Tuning a nanobody against an endonuclease domain-containing protein

The surface our binder covers is a short strand and its neighboring helices and loops, a mix of hydrophobic and charged side chains. It belongs to an endonuclease domain-containing protein from Robiginitomaculum antarcticum, of which this may be a single domain.

The target sequence is: MDRVSFARQLRKSQSDAETIFWQKIRSRRFCRLKFKRQVPIDKYIADFVCEHEKLIIELDGHQHNENIAYDDARTEIMQRYDYRIWRIRNEDIYDDVDQVLYDMKQFLGQK

The starting nanobody is: DVQLVESGGGLVQPGGSLRLSCAASESISSFDDLAWYRQGPGEQRELVAVITDGDKTTYADSVKGRFTISRDNAKNMVYLLMSNLRPEDTAVYYCNRLWSRPWGQGTQVTVSS

In silico complex, binder last:
């Protein structure tokens, strides 16, 4: 598989998981919280953000430690902007998104 | 997938302490989010403690101040130190990646006088 086909396949898989998750949380469907998608925060682009909870949710289709600039931006978000970041694997969304949401609800409002 | 095996459970008196261990079958990255869950009799599973990137920890209100999650990446181990145990802490305890299924066999903790 060439690099372009591989990258396209990864983006499609992440896009599918993002669509499933967004349908569950959009329009205040989850705990009446307002989420926004693809939100730039400084050099970082957050998959989903809830400002009320200072919460970023990343759907993790990216490999760790392969992008130092991304790791640096993520660290700055946690330290400088006081966001907490929850990482949810695409497989977890595919396996049971409702269970993921149930577990998330337990820790909402905790800092 | 990483296989995780829990141990350290047992019978303990109220007010007692236990340390649960979770051995991973392969290297645990410092970027993996790991959690302890528990399931009491007839209950749905409950997320108990979470350790995330940078060793940041979060706890369920029911155990905050009594339980401590930690990890040792060099040994591929995750721990749950439980103190001041109460009968309502009786459950099968599971270790897993945060949000992940399925559960392993777990380790039984029974708090009874």
């Amino acid at each position: 598989m060439d690099r372009v086909s591989f990258a396209r396949q990864l983006r499609k898989s992440q896009s599918d998981a993002e669509t499933i998750f967004w349908q569950k949380i959009r329009s205040r469907r989850f705990c009446r919280l307002k989420f926004k998608r693809q939100v730039p925060i400084d050099k970082y682009i957050a998959d989903f953000v809830c400002e009320h909870e200072k919460l970023i949710i990343e759907l993790d289709g990216h490999q760790h430690n392969e992008n130092i600039a991304y790791d640096d931006a993520r660290t700055e978000i946690m330290q400088r902007y006081d966001y907490r970041i929850w990482r949810i694997r695409n497989e977890d969304i595919y396996d049971d998104v409702d269970q993921v949401l149930y577990d998330m609800k337990q820790f909402l409002g905790q800092k | 997938d990483v296989q995780l095996v829990e141990s350290g459970g047992g019978l303990v008196q109220p007010g007692g302490s236990l340390r649960l261990s979770c051995a991973a079958s392969e290297s645990i990255s410092s970027f993996d989010d790991l959690a302890w869950y528990r399931q009491g009799p007839g209950e749905q599973r409950e997320l108990v403690a979470v350790i995330t990137d940078g060793d940041k920890t979060t706890y369920a209100d029911s155990v905050k101040g009594r339980f401590t999650i930690s990890r040792d990446n060099a040994k591929n181990m995750v721990y749950l130190l439980m103190s001041n145990l109460r009968p309502e802490d009786t459950a099968v305890y599971y270790c897993n990646r945060l949000w992940s299924r399925p559960w392993g066999q777990g380790t039984q903790v029974t708090v009874s006088s």

All structures and binding effects here are computed, and none is measured. Numbering runs sequentially along each chain and follows no antibody scheme. Mutated residues are always the binder's, and the partners they touch are the target's. Each step is compared with the parent sequence, the best design so far, and its mutations are dropped unless we say they stay.

What happens if we combine F31P, Y59S and R101G? Phe31 in CDR1 rests on His64 and hydrogen-bonds through its backbone to Arg87, Tyr59 in CDR2 grazes Phe107 and Gln110, and Arg101 in CDR3 forms a salt bridge with Asp96. The step is predicted to diminish binding sharply. No reliable pose emerges, though proline's backbone constraints are one possible cause.

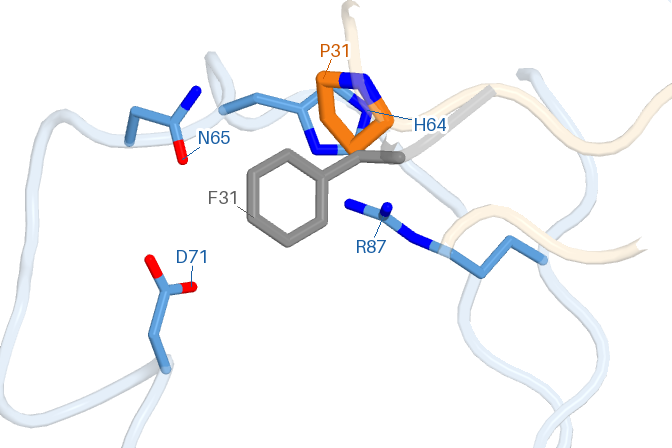
F31P is laid onto the earlier pose, with the old side chain gray, the new one orange, and target residues including His64 and Arg87 blue. In every panel, a dashed line is a polar contact in that particular model; the discussion ignores those that don't recur across predictions.

How about Y59F with L98I, where Tyr59 skims Phe107 and Gln110, and Leu98 in CDR3 just reaches Asp92? This pair is expected to hurt badly. The binder has no dependable placement, and those faint original contacts do not explain why.

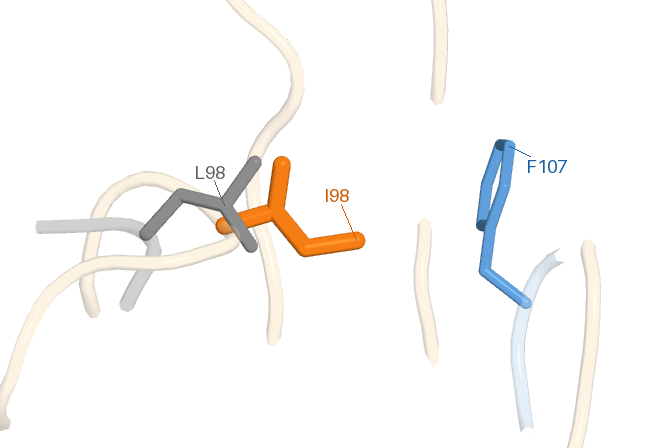
L98I is shown with target Phe107.

What do F31W and W99R do? Phe31 contacts His64 and Arg87, while Trp99 in CDR3 lies against Trp86, Ile88, Val100, Asp103 and Met104 and hydrogen-bonds to the Arg87 backbone. The variant is far less likely to bind, by the model. Its pose is uncertain. A charge may suit that largely hydrophobic patch poorly, but either mutation could be responsible.

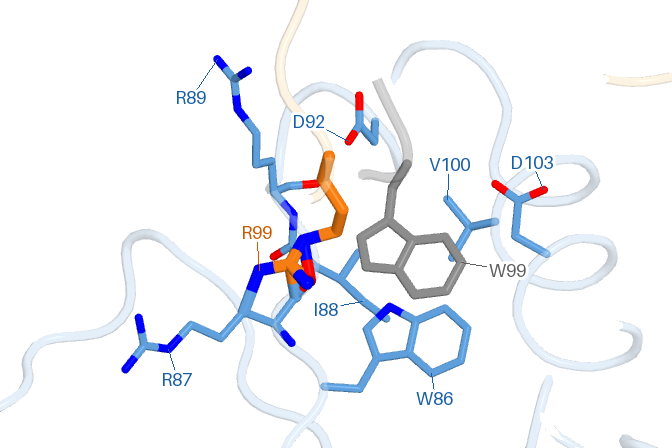
W99R is shown with target Trp86, Ile88, Val100 and Asp103.

And if we make S30R, D33T and W99S? In CDR1, Ser30 has no steady partner and Asp33 brushes Arg87, while Trp99 covers the patch around Val100. The step is predicted to boost binding, and all three mutations enter the parent sequence.

The binder shifts. Arg30 forms a salt bridge with Asp72, Thr33 lies against Arg87 and hydrogen-bonds to its backbone, and Ser99 touches Val100 and hydrogen-bonds to Asp103. The binder's Phe31 gains packing with Ile68, Asp72 and Arg87, while its Asp53 leaves Arg74 and its Lys56 leaves Met78. Perhaps the smaller residue at 99 permits a better seating, though the three mutations share the credit.

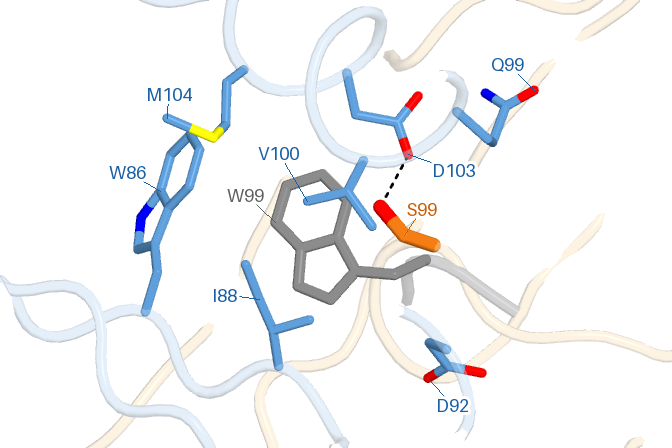
W99S is shown with target Trp86, Val100, Asp103 and Met104.

What should we expect from T52L and S99L? Thr52 in CDR2 touches Ile85 and hydrogen-bonds to its backbone, and Ser99 meets Val100 and Asp103. Together they are expected to hurt greatly, leaving no trustworthy pose. Each swaps a small hydroxyl-bearing side chain for a larger nonpolar one, so crowding or lost hydrogen bonding may contribute.

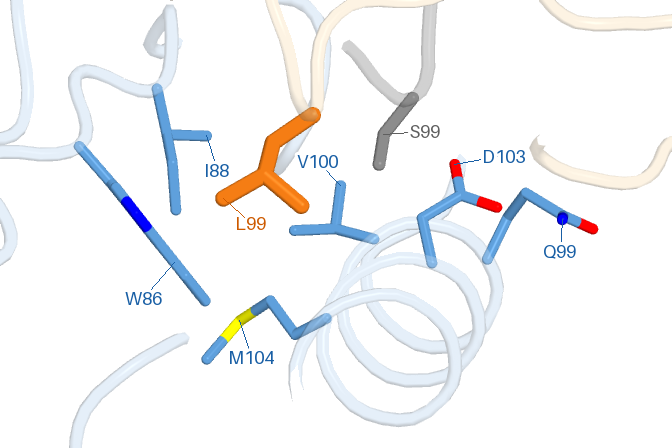
S99L is shown with target Ile88, Val100 and Asp103.

Where do T33V and T58I take us, given that Thr33 bonds to the Arg87 backbone and Thr58 in CDR2 leans on Phe107? By the model, binding becomes much less likely, and the pose is unresolved. Valine resembles threonine in shape but lacks its hydroxyl, a plausible liability that this pair cannot isolate.

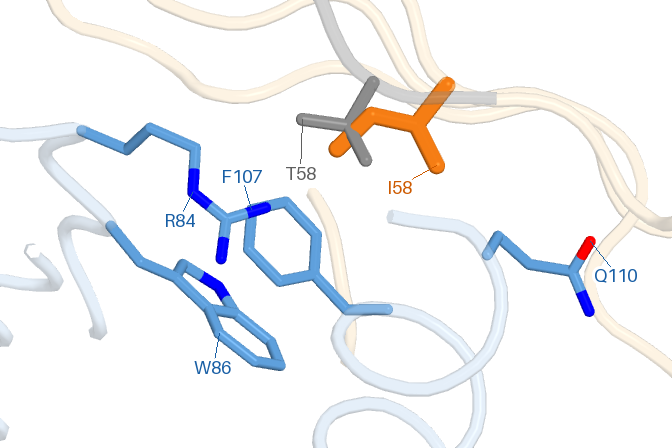
T58I is shown with target Arg84, Trp86 and Phe107.

What does R101K do alone? In this parent sequence, Arg101 only skirts Asp92, Asp95 and Asp96. Predicted binding is about unchanged. Lys101 makes a salt bridge with Asp96, and the binder's Val50 meets Trp86, yet either positive side chain seems adequate beside this acidic patch.

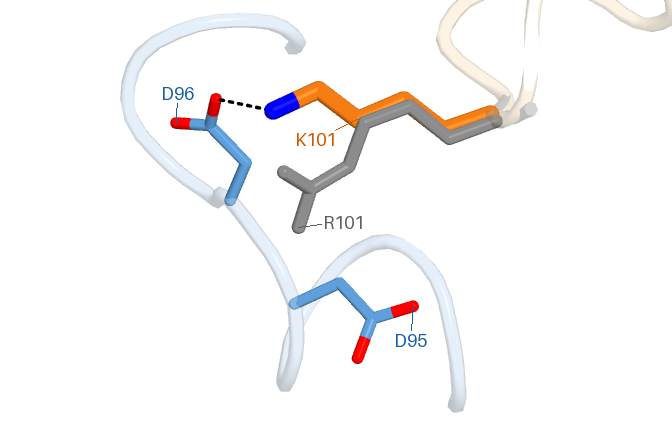
R101K is shown with target Asp95 and Asp96.

What of Y59K, which replaces a ring that lightly touches Phe107? It is expected neither to help nor to hurt. Lys59 grazes Gln110 and Lys111, and the binder's Asp1 gains a salt bridge with Arg89. Position 59 appears peripheral.

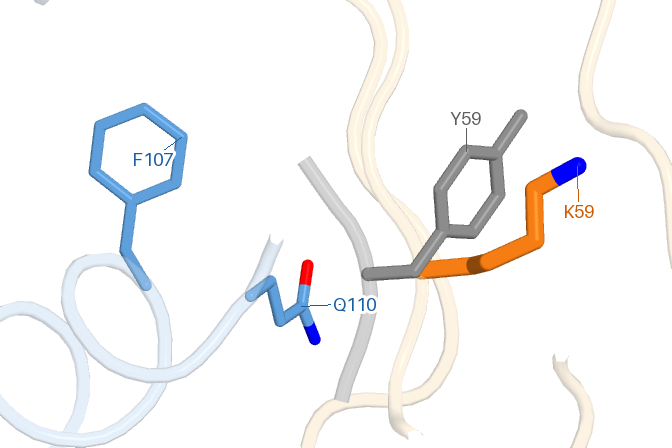
Y59K is shown with target Phe107 and Gln110.

How does Y59N fare with R97T? Tyr59 brushes Phe107, and Arg97 in CDR3 sits near the similarly charged Arg89. The pair is predicted to diminish binding severely, with no reliable pose. Removing a repulsion sounds attractive, but since position 59 tolerates lysine, suspicion leans toward the loss of Arg97.

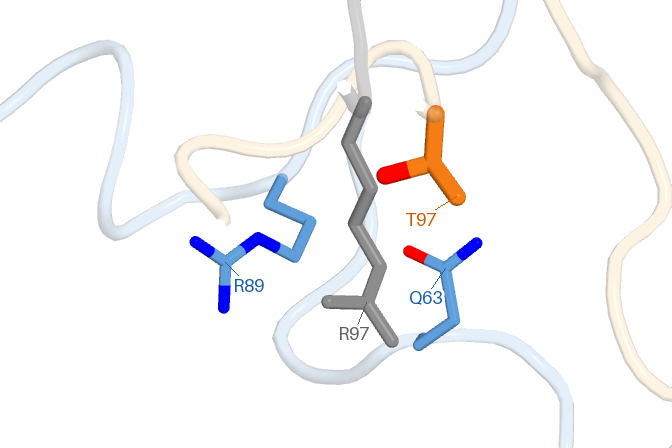
R97T is shown with target Gln63 and Arg89.

What follows from T33N, T52A and T58S? Thr33 and Thr52 bond to the backbone at Arg87 and Ile85, respectively, and Thr58 rests on Phe107. The step is expected to hurt. The pose moves, Asn33 only grazes Trp86 and Arg87, and Ala52 has no steady contact, although Ser58 retains Phe107. The binder's Asp53 also loses Thr75 and Arg87, and its Lys56 loses Arg84. A looser hold on the strand is a likely explanation.

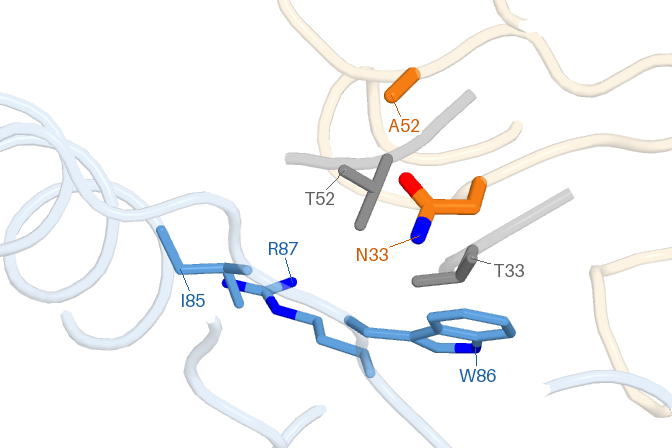
T33N and T52A are shown with target Ile85, Trp86 and Arg87.

What if G54Q, R97S and L98I come together? Gly54 in CDR2 skims Thr75 and Gln79, Arg97 neighbors Arg89, and Leu98 now lies on Trp86. The model makes this variant far less likely to bind and cannot place it confidently. Arg97 is again replaced, though losing a flexible glycine could also matter.

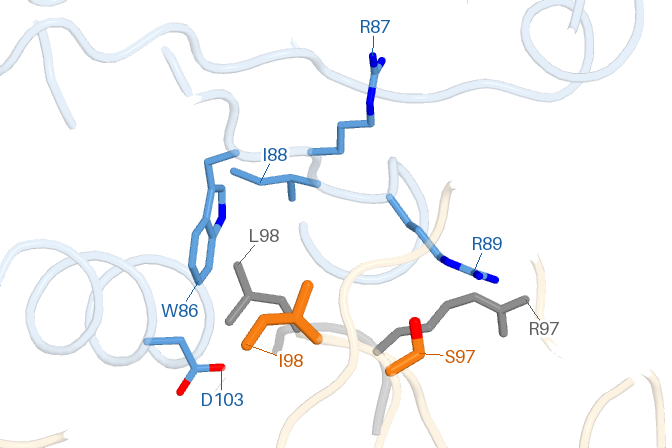
L98I and R97S are shown with target Trp86, Arg89 and Asp103.

What does L98I do by itself, at that contact with Trp86? Predicted binding stays about level. Ile98 keeps Trp86 and adds Asp103, so the preceding loss probably involves G54Q or R97S.

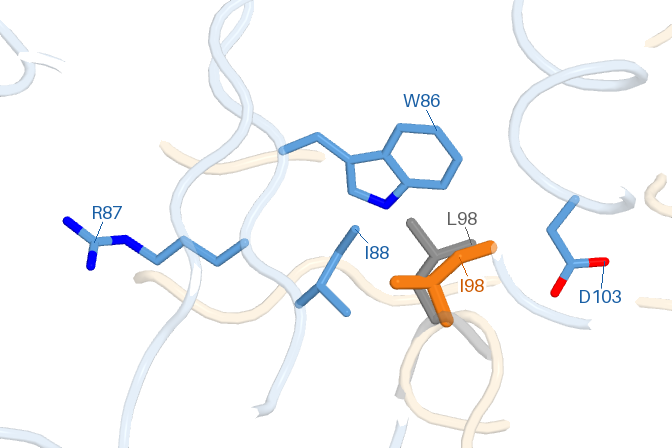
L98I is shown with target Trp86, Ile88 and Asp103.

What happens when R30S restores the original serine in place of the arginine paired with Asp72? The design is about as likely to bind, by the model. Ser30 has no steady partner. The binder's Val50 and Thr58 gain Trp86, while its Asp53 loses bonds to Thr75 and Arg87 and its Lys56 leaves Arg84. The earlier gain thus seems to owe more to D33T, W99S or both. The parent sequence retains Arg30.

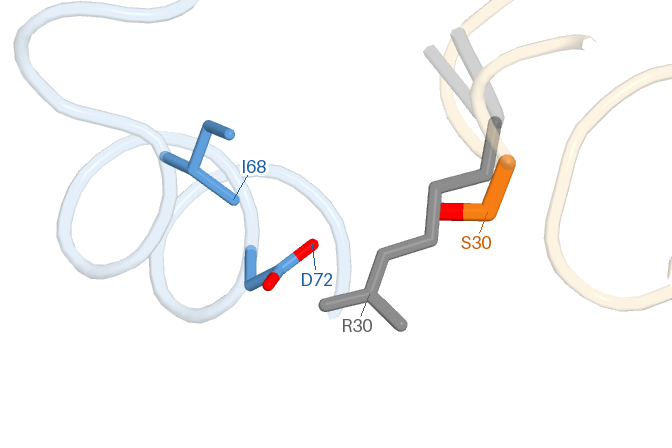
R30S is shown with target Ile68 and Asp72.

And what of R30N together with L98N, where Arg30 pairs with Asp72 and Leu98 rests on Trp86? The step is predicted to diminish binding steeply, and no dependable pose emerges. Since position 30 tolerates serine, the likelier culprit is the polar asparagine at 98, where both leucine and isoleucine offer the tryptophan a hydrophobic partner.

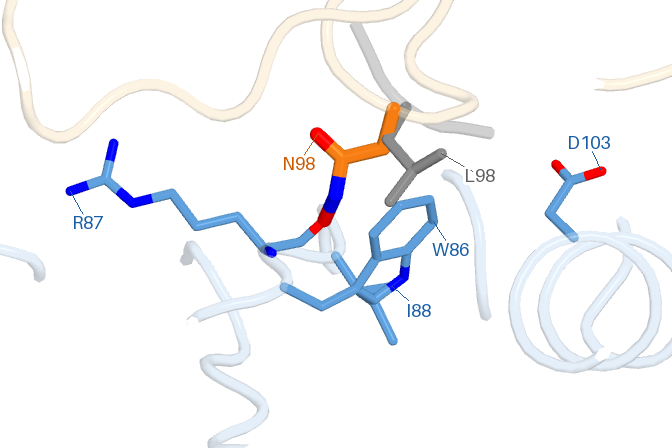
L98N is shown with target Trp86, Ile88 and Asp103.

How would you call T52G with T58D, where Thr52 holds Ile85 and Thr58 touches Phe107? The pair is expected to help, and both mutations stay. Gly52 scarcely reaches Ile85, but Asp58 nestles against Arg84, Trp86 and Phe107, forming a salt bridge with the arginine and a hydrogen bond with the tryptophan. The binder's Val50 gains Trp86 and its Asp53 gains Ile85. These additions may outweigh the lost Thr52 bond, and glycine may let the loop adjust.

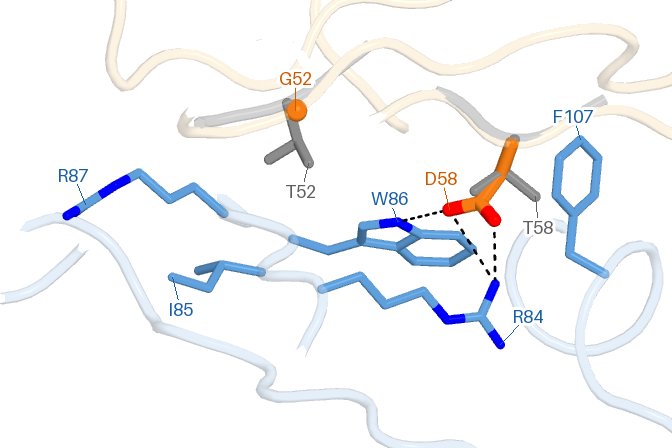
T58D and T52G are shown with target Arg84, Ile85, Trp86 and Phe107.

What comes of T33V, D53R and S99Y? Thr33 bonds to the Arg87 backbone, and Ser99 meets Val100 and Asp103. Asp53 in CDR2 pairs with Arg87, touches Ile85, and hydrogen-bonds to Thr75 and, through its backbone, Gln79. The step is predicted to diminish binding greatly. Val33 merely brushes Ile85 and Arg87, Arg53 pairs with the target's Glu58, and Tyr99 spreads over Ile88, Val100, Asp103 and Met104. The binder's Asp32 gains Arg87, but its Tyr37 loses Asp103 and its Val50 loses Trp86. The new contacts apparently cannot repay the lost hydrogen bonds.

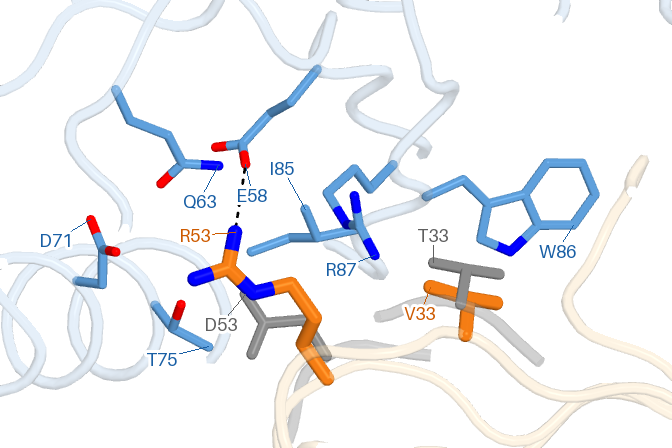
D53R and T33V are shown with target Glu58, Thr75, Ile85 and Arg87.

What about D32Y, at a CDR1 position with no steady partner? The variant is more likely to bind, by the model, and becomes the parent sequence. Tyr32 settles against His64, while the binder's Asp53 adds packing with Arg87 and its Gly54 loses a backbone bond to Gln79. This single mutation earns the credit, probably because its ring covers surface that the short aspartate cannot.

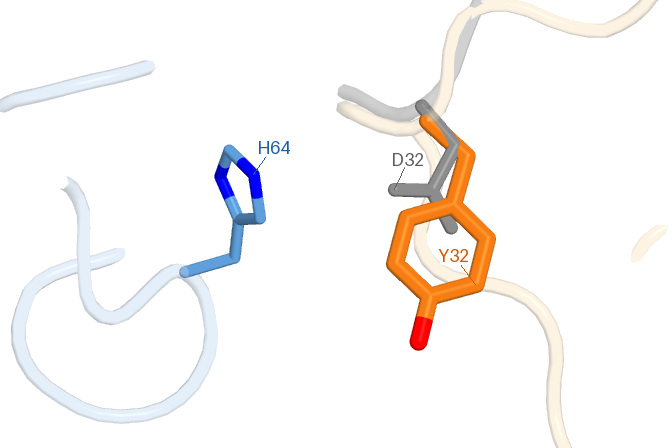
D32Y is shown with target His64.

How do D53E and D58Q compare with that parent sequence? Asp53 engages Thr75, Gln79, Ile85 and Arg87, and Asp58 engages Arg84, Trp86 and Phe107. The pair is expected to hurt. Glu53 keeps the same contacts, while Gln58 trades the Arg84 salt bridge for a hydrogen bond. Lost charge pairing is the likelier cause, though the extra length at 53 may also cost something.

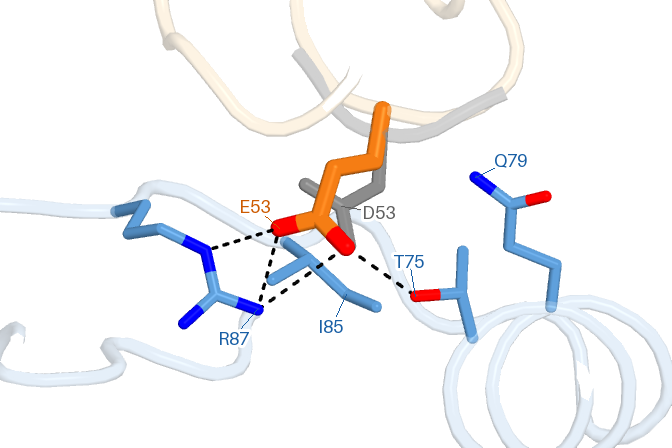
D53E is shown with target Thr75, Gln79, Ile85 and Arg87.

The best design carries S30R, D32Y, D33T, T52G, T58D and W99S. By the model, it is far more likely to bind than the starting nanobody, and its interface is confidently predicted.

Its sequence is: DVQLVESGGGLVQPGGSLRLSCAASESISRFYTLAWYRQGPGEQRELVAVIGDGDKTDYADSVKGRFTISRDNAKNMVYLLMSNLRPEDTAVYYCNRLSSRPWGQGTQVTVSS

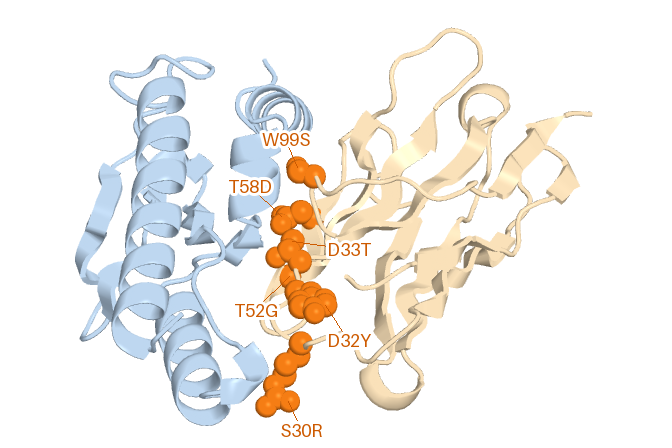
The final complex shows the target in pale blue and the binder in pale orange, with side chains that differ from the start as orange spheres.

So what does this target want from a binder? Along its strand, the predictions favor short polar side chains: threonine at binder position 33 for the Arg87 backbone, and aspartates at 53 and 58 facing Arg87 and Arg84, with glycine accepted at 52. They favor aromatic rings at binder positions 31 and 32 against Ile68 and His64, hydrophobic residues at 47, 50 and 98 over Trp86 and Phe107, and a small serine at 99 that joins the binder's Tyr37 in bonding to Asp103.

Binder positions 30, 59 and 101 look more forgiving. The predictions argue against removing the hydroxyl at 33 or the charge at 58, replacing Arg97, making 98 polar, or enlarging Ser99, although each of these cautions comes from mutations made in combination.